The target is a DUF433 domain-containing protein: MIWQDRIVIDPAILAGKPVIKGTRLAVEFIIDLLAQGWSELEILRNYPGLASEDLQACLNLQSQIRWN

The starting nanobody, numbered sequentially rather than by an antibody scheme: QVQLQESGGGLVQAGDSLRLSCAASGRSISLYVLGWFRQAPGKEREFVAASFYLTYYADSVKGRFTISRNNAKNTVYLQMNSLKPEDTAVYYCVAVLLNRDVNVPNEDDYDYWGQGTQVTVSS

This is the structural model for those sequences.
């Protein structure tokens, strides 16, 4: 899955942070929810404008950027 | 092609601050990891900081340096506070398009490099 189809970087949105397309939800916010132990179902219930593919895009982006 | 041009280097005293700027041209930086490496005389290049959706810092600069970016100006900045003589180096702006896996501290993963700007911190 290509995350570029679902994630945009626009300087007018959250000072250029990567966000899910069509929203103001930052990739880092979604990753933080997952790190806190939220399930995909919990996220989709609390953010009904999101699809499972949006969450997968955030995870795919995270896996491409490594620290080590 | 992306061209990178650093500015803001100079000679300062220990404890001072400097702000480096790096202007990018040729393409929008929206899908690029942007960052900074540095090389002190007689030493290998080392990672300093990088920016994409998160920010990343070498342990030696955490708490003192802050990377930021302004995508509207196609520019990345390095705010360097509490400078030490050990920070003396040539600072290089770097960039890579995130179209493949990137290991942030690995200099070989960055395709574009500026010419460097000298920072000298005297005691």
């Amino acid at each position: 899955m290509i995350w570029q189809d679902r994630i945009v970087i626009d300087p007018a949105i959250l000072a250029g942070k990567p966000v899910i397309k069509g929203t103001r939800l930052a990739v880092e916010f979604i990753i933080d929810l997952l790190a806190q132990g939220w399930s995909e179902l919990e996220i989709l219930r609390n953010y009904p404008g999101l699809a499972s593919e949006d969450l997968q895009a955030c995870l795919n982006l995270q896996s491409q950027i490594r620290w080590n | 092609q992306v061209q990178l041009q650093e500015s803001g280097g100079g000679l300062v005293q220990a404890g001072d601050s400097l702000r480096l700027s790096c202007a990018a041209s040729g393409r929008s930086i929206s899908l690029y990891v942007l960052g900074w490496f540095r090389q002190a005389p007689g030493k290998e290049r080392e990672f300093v900081a990088a920016s994409f959706y998160l920010t990343y810092y070498a342990d030696s600069v955490k708490g003192r340096f802050t990377i930021s970016r302004n995508n509207a100006k196609n520019t990345v900045y390095l705010q360097m506070n509490s400078l030490k003589p050990e920070d003396t180096a040539v600072y290089y702006c770097v960039a890579v398009l995130l179209n493949r896996d990137v290991n942030v501290p690995n200099e070989d993963d960055y395709d574009y490099w500026g010419q460097g700007t000298q920072v000298t911190v005297s005691s």

All structures and changes in binding here are computed predictions, not measurements.

## Candidate 1

Problem: The starting binder has no reliable placement on the target, so its contacts are unknown. What follows from F52Y in CDR2 with R100N and V104I in CDR3?

Solution: By the model, binding is less likely. The placement stays uncertain, offering no explanation, and the swaps are dropped.

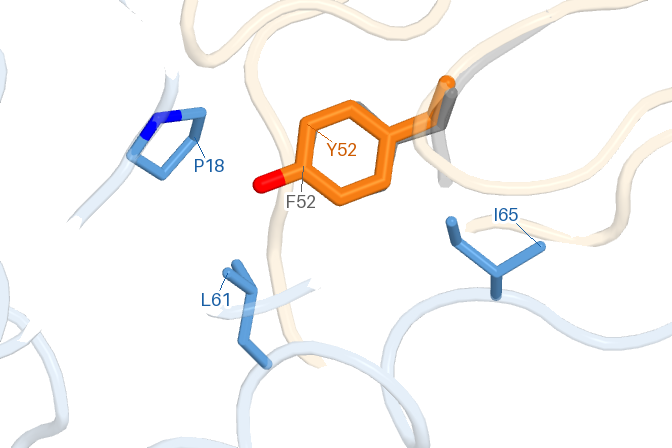
F52Y is overlaid near target Pro18, Leu61 and Ile65, with the old side chain gray, the new orange and target residues blue. These views use one predicted model apiece and draw its polar contacts as dashes; the text follows the consensus of the predictions, so the two can differ.

## Candidate 2

Problem: What if F52S alone replaces the binder's CDR2 phenylalanine, whose contacts are unknown, with a small polar residue?

Solution: This candidate is also predicted to be less likely to bind than the start, which stands. Lost hydrophobic surface may matter, but no dependable structure shows it.

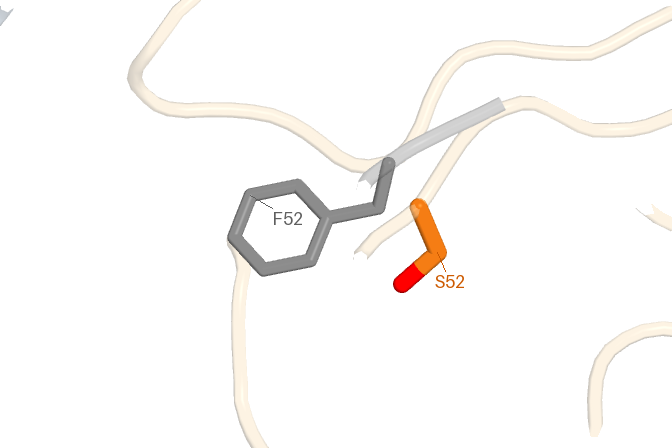
F52S is overlaid, with no target residue close enough to draw.

## Candidate 3

Problem: Y56L and Y57R remove two CDR2 rings, and P105E adds an acid to CDR3. With no known contacts as a guide, how does the candidate fare?

Solution: The model finds it less likely to bind. It cannot be placed reliably either, so the cause is unclear and the start remains.

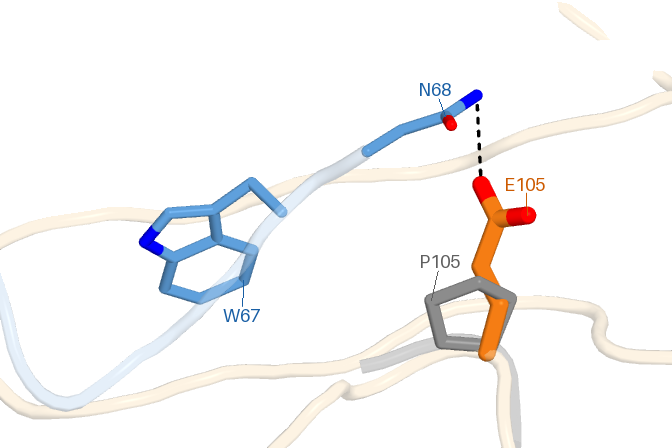
P105E is overlaid near target Trp67 and Asn68.

## Candidate 4

Problem: Y53L trades a CDR2 tyrosine of unknown contacts for a smaller, aliphatic side chain. What happens?

Solution: Binding becomes more likely, by the model, making this the best design so far. The binder now has a defined position, with its Leu53 against target Val27, Glu28 and Leu61. Leucine probably fits this largely hydrophobic helical surface better than the bulkier tyrosine.

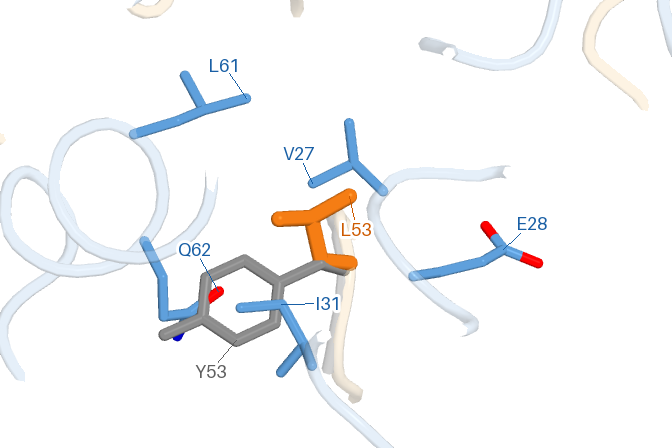
Y53L is overlaid among target Val27, Glu28, Ile31, Leu61 and Gln62.

## Candidate 5

Problem: Binder Leu54 in CDR2 rests on target Ile31. What does introducing a charge with L54R do?

Solution: Predicted binding is about as likely as before, and the swap is not kept. Arginine still meets target Ile31, presumably using its hydrocarbon stem in place of leucine, while binder Leu53 also reaches target Gln62.

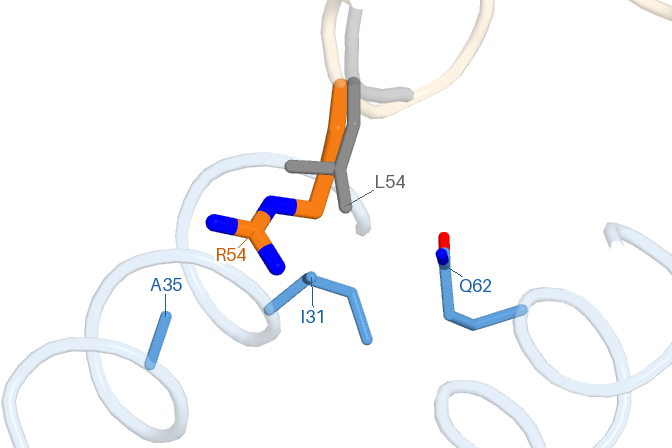
L54R is shown beside target Ile31, Ala35 and Gln62.

## Candidate 6

Problem: Binder Asp101 in CDR3 lies against target Arg66 and forms a salt bridge with it. Does lengthening the acid with D101E matter?

Solution: The modelled likelihood of binding hardly moves, so aspartate stays. Glutamate loses the packing but preserves the salt bridge, which may be what counts. Binder Asn103 gains contact with target Arg66, and binder Leu98 leaves target Leu61.

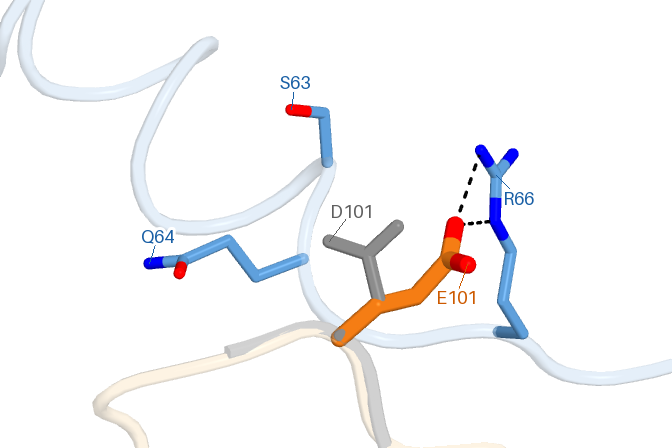
D101E appears with target Ser63, Gln64 and Arg66.

## Candidate 7

Problem: Binder Leu31 in CDR1 touches target Trp3 and Ile9. Binder Tyr56 hydrogen-bonds to target Gln62 and lies against Ile65 and Trp67, the last also touched by binder Pro105. How do L31F, Y56H and P105D fare?

Solution: The candidate is less likely to bind, by the model, and is dropped. Binder Phe31 adds target Ile7, and binder Asp105 switches to hydrogen-bonding with target Asn68, but the histidine retains only target Trp67. Binder Ser30 and Asn103 also lose hydrogen bonds, so losses plausibly outweigh gains.

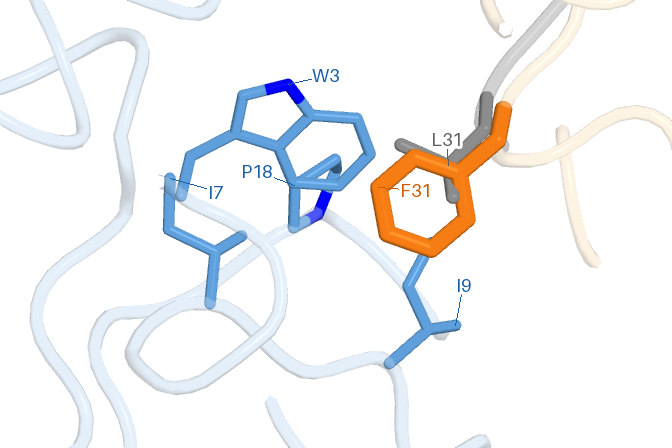
L31F is shown among target Trp3, Ile7, Ile9 and Pro18.

## Candidate 8

Problem: Binder Leu53 meets target Val27, Glu28 and Leu61, binder Tyr57 grazes target Trp67, and binder Asn103 hydrogen-bonds to the target's Asn68 backbone. What comes of L53M, Y57H and N103V?

Solution: The model rates binding as less likely, and none is kept. Methionine holds leucine's contacts and adds target Pro18, while histidine still grazes target Trp67. Valine touches target Asn68 without the hydrogen bond, one possible cost among these joint changes.

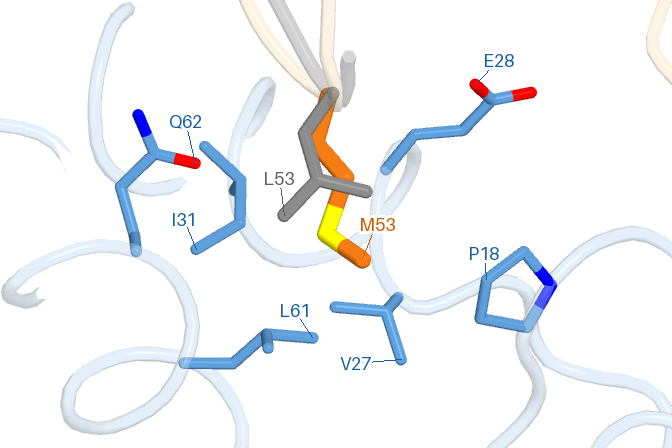
L53M appears among target Pro18, Val27, Glu28 and Leu61.

## Candidate 9

Problem: Binder Val33 in CDR1 brushes target Ile65, and binder Leu98 in CDR3 sits against target Leu61, Gln64 and Ile65. Binder Val104 pairs backbones with target Arg66 and touches Trp67. What about V33Y, L98S and V104A?

Solution: Predicted binding is far less likely, and the swaps are discarded. No reliable placement survives. Shrinking two hydrophobic side chains may hollow out the interface, while tyrosine may crowd it.

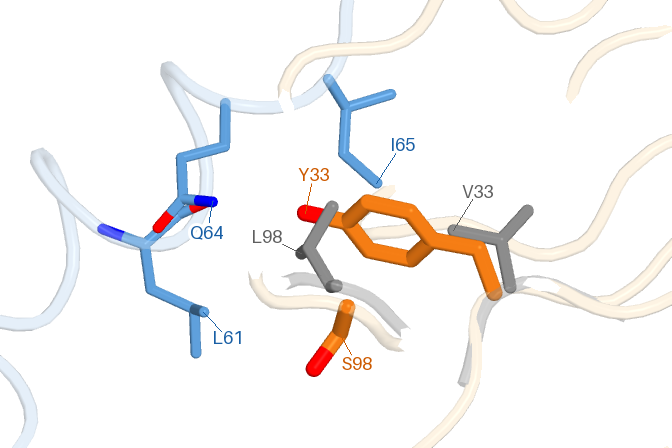
L98S and V33Y are overlaid near target Leu61, Gln64 and Ile65.

## Candidate 10

Problem: Binder Ser30 in CDR1 touches target Ile9 and hydrogen-bonds to the target's Gly16 backbone. Binder Leu53 and Leu98 both lean on target Leu61. What do S30L, L53R and L98V bring?

Solution: By the model, this candidate is much less likely to bind, so it is set aside. Its position becomes uncertain. Placing a charge among hydrophobic residues or removing serine's hydroxyl could be responsible.

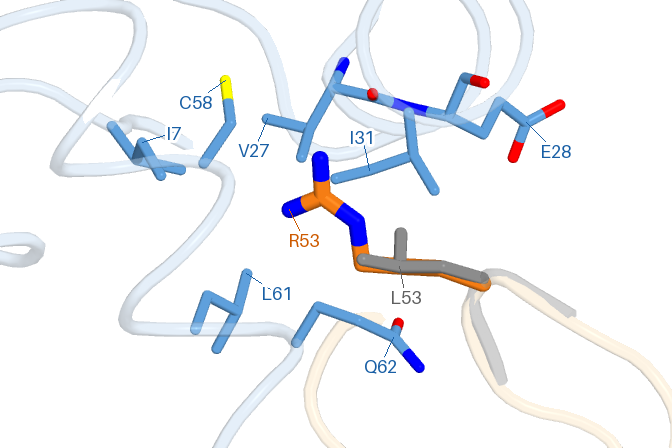
L53R is overlaid among target Val27, Glu28, Ile31 and Leu61.

## Candidate 11

Problem: L31I, Y56L and D101Y alter the binder's partners for target Trp3, Gln62 and Arg66, respectively. What is the effect?

Solution: The computed likelihood of binding falls sharply, and the best design so far stands. The complex is no longer well defined, perhaps because leucine cannot supply tyrosine's hydrogen bond and the salt bridge loses its acid.

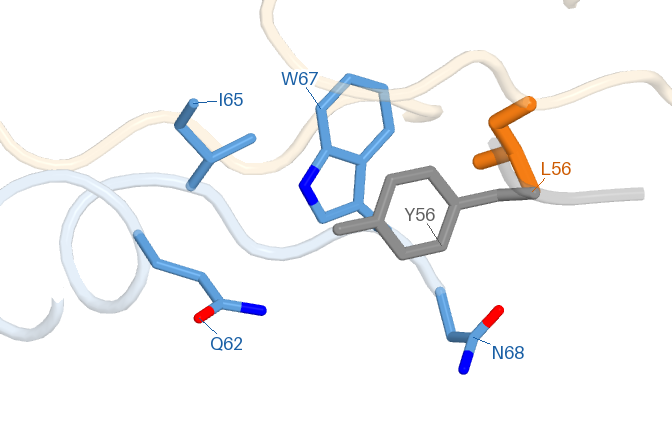
Y56L is shown with target Gln62, Ile65, Trp67 and Asn68.

## Candidate 12

Problem: Binder Leu54 touches target Ile31, and binder Leu98 touches target Leu61, Gln64 and Ile65. How does a candidate with L54F and L98I compare?

Solution: It is about equally likely to bind, by the model, and is not adopted. Those contacts all persist, and phenylalanine adds target Gln62. Both sites seem to tolerate these hydrophobic substitutes.

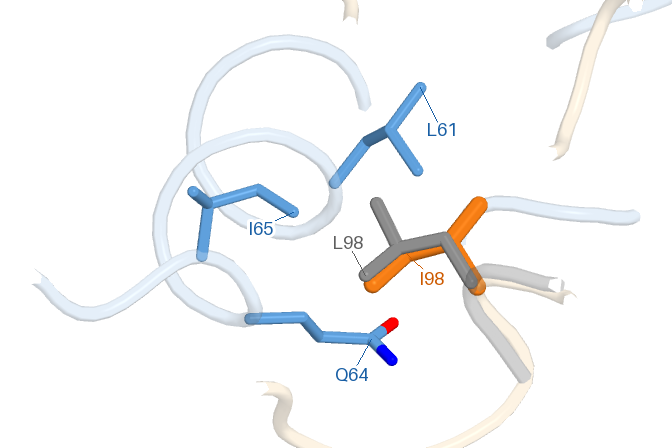
L98I appears beside target Leu61, Gln64 and Ile65.

## Candidate 13

Problem: Binder Phe52 and Leu98 share target Leu61 and Ile65, while the binder's Arg100 backbone hydrogen-bonds to target Gln64. What follows from F52Y, L98Y and R100Y?

Solution: The model makes binding far less likely, and the tyrosines are dropped. The binder has no clear placement. Extra bulk and hydroxyl groups may suit this hydrophobic patch poorly.

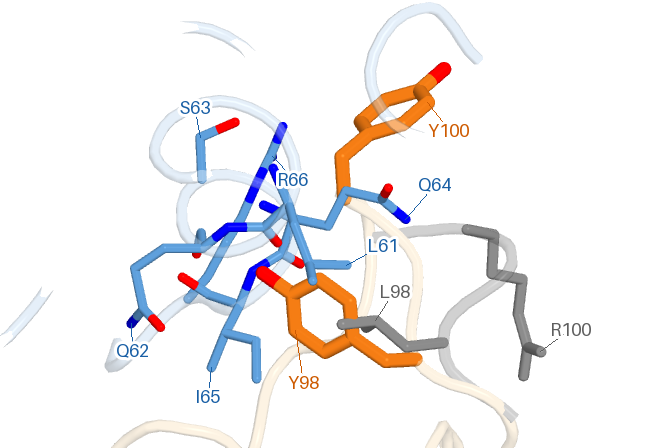
L98Y and R100Y are overlaid along target Leu61 through Arg66.

## Candidate 14

Problem: Binder Leu31 rests against target Trp3 and Ile9, and binder Pro105 against target Trp67. What do L31N and P105M do?

Solution: They leave the candidate much less likely to bind in the prediction, and neither is kept. Its contacts cannot be assigned. Polar asparagine may be a poor partner for hydrophobic neighbours, though methionine could contribute too.

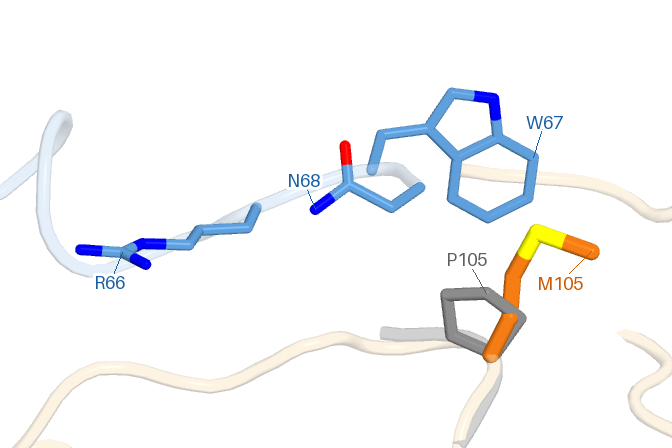
P105M is overlaid near target Arg66, Trp67 and Asn68.

## Candidate 15

Problem: Binder Leu98 meets target Leu61, Gln64 and Ile65, binder Asp101 pairs with target Arg66, and binder Pro105 touches target Trp67. What happens when L98I, D101E and P105D are combined?

Solution: The candidate is more likely to bind, by the model, and becomes the best design so far. Isoleucine gives up target Leu61, glutamate keeps the salt bridge, and aspartate touches target Trp67. Binder Ala72 gains a backbone hydrogen bond with target Ala15, while binder Leu53 and Asn103 reach target Gln62 and Arg66, respectively. The binder may settle differently, but no single swap can take the credit.

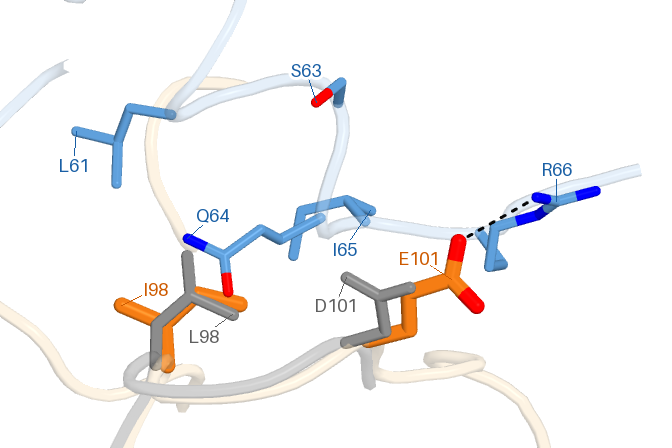
L98I and D101E are shown with target Leu61, Gln64, Ile65 and Arg66.

## Candidate 16

Problem: Binder Leu53 now contacts target Val27, Glu28, Leu61 and Gln62, and binder Tyr57 skims target Trp67. How do L53I and Y57H fare?

Solution: Binding is far less likely, according to the model, and both are rejected. Isoleucine exchanges target Gln62 for Ile31, and histidine still skims target Trp67. These modest contact changes do not explain so large a fall.

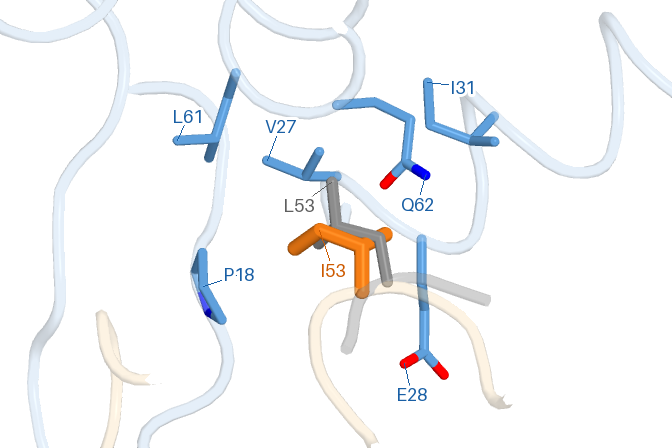
L53I appears among target Val27, Glu28, Ile31, Leu61 and Gln62.

## Candidate 17

Problem: Binder Ser30 and Tyr56 hydrogen-bond to target Gly16 and Gln62, respectively, and binder Ile98 lies on target Gln64 and Ile65. What results from S30L, Y56N and I98P?

Solution: The predicted chance of binding drops steeply, so nothing carries forward. No trustworthy complex emerges. Losing serine's hydroxyl and tyrosine's ring could hurt, and proline may distort CDR3.

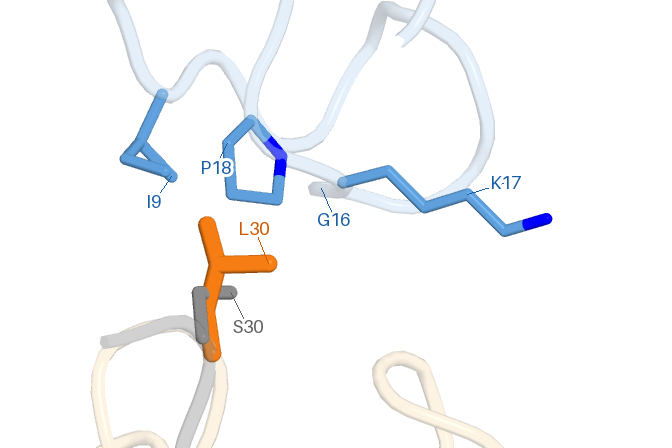
S30L is overlaid near target Ile9, Gly16, Lys17 and Pro18.

## Candidate 18

Problem: S30T, Y56V and R100K change the binder residues hydrogen-bonded to target Gly16, Gln62 and Gln64, respectively. What is the outcome?

Solution: By the model, the candidate is far less likely to bind, and it is discarded. Its placement is unresolved. Threonine and lysine retain the old chemistry, so the missing tyrosine is a plausible but unproven cause.

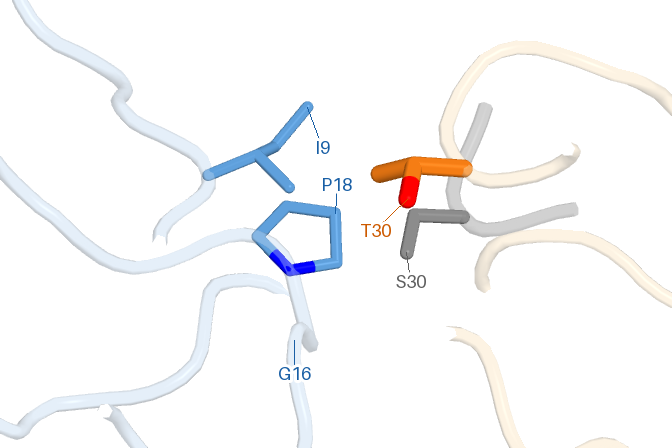
S30T is shown beside target Ile9, Gly16 and Pro18.

## Candidate 19

Problem: Binder Leu54 touches target Ile31 and Gln62, and binder Asn103 touches target Arg66. What do L54R and N103D change?

Solution: The model finds binding more likely, and both swaps are kept. Those contacts persist. The backbone hydrogen bond to target Gln64 passes from binder Arg100 to Glu101, and binder Ala72 leaves target Ala15. Aspartate may complement the charge of target Arg66, especially as L54R alone is neutral, although that comparison involves an earlier design.

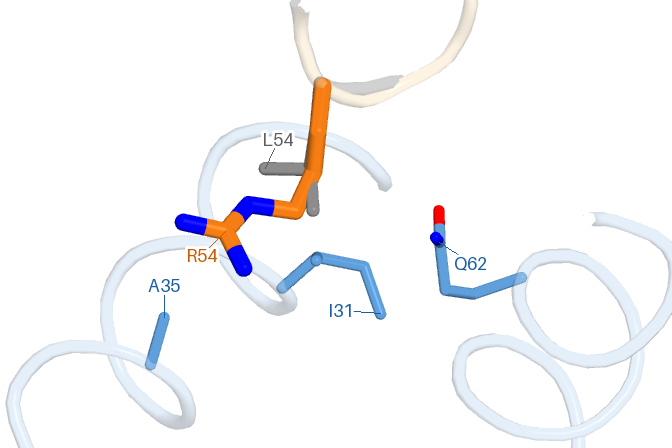
L54R appears with target Ile31, Ala35 and Gln62.

## What the predictions favor

The overall best design carries Y53L, L54R, L98I, D101E, N103D and P105D, and is predicted to be far more likely to bind than the start: QVQLQESGGGLVQAGDSLRLSCAASGRSISLYVLGWFRQAPGKEREFVAASFLRTYYADSVKGRFTISRNNAKNTVYLQMNSLKPEDTAVYYCVAVLINREVDVDNEDDYDYWGQGTQVTVSS

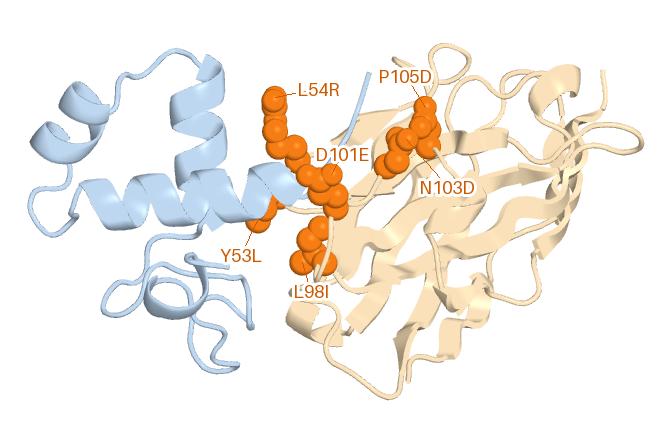
The final complex shows the target in pale blue, the binder in pale orange, and side chains differing from the start as orange spheres.

The predictions favor a hydrophobic centre, with binder Phe52, Leu53 and Ile98 covering target Val27, Leu61 and Ile65. Leucine at binder position 53 has the clearest support. Position 98 accepts leucine or isoleucine, and position 54 accepts leucine, phenylalanine or arginine.

Around this centre, they favor keeping the binder's small, hydrogen-bonding Ser30, hydrophobic Leu31 and aromatic Tyr56. In CDR3, binder Val102 and Val104 form backbone hydrogen bonds along target Gln64 to Arg66. Acids at binder positions 101, 103 and 105 suit the stretch around target Arg66 and Trp67, with binder Glu101 supplying the salt bridge.

The predictions discourage replacing binder Ser30, Leu31, Phe52, Leu53, Tyr56 or Tyr57, and putting serine, tyrosine or proline at position 98. Most of these cautions come from combined swaps, so each position's share remains uncertain.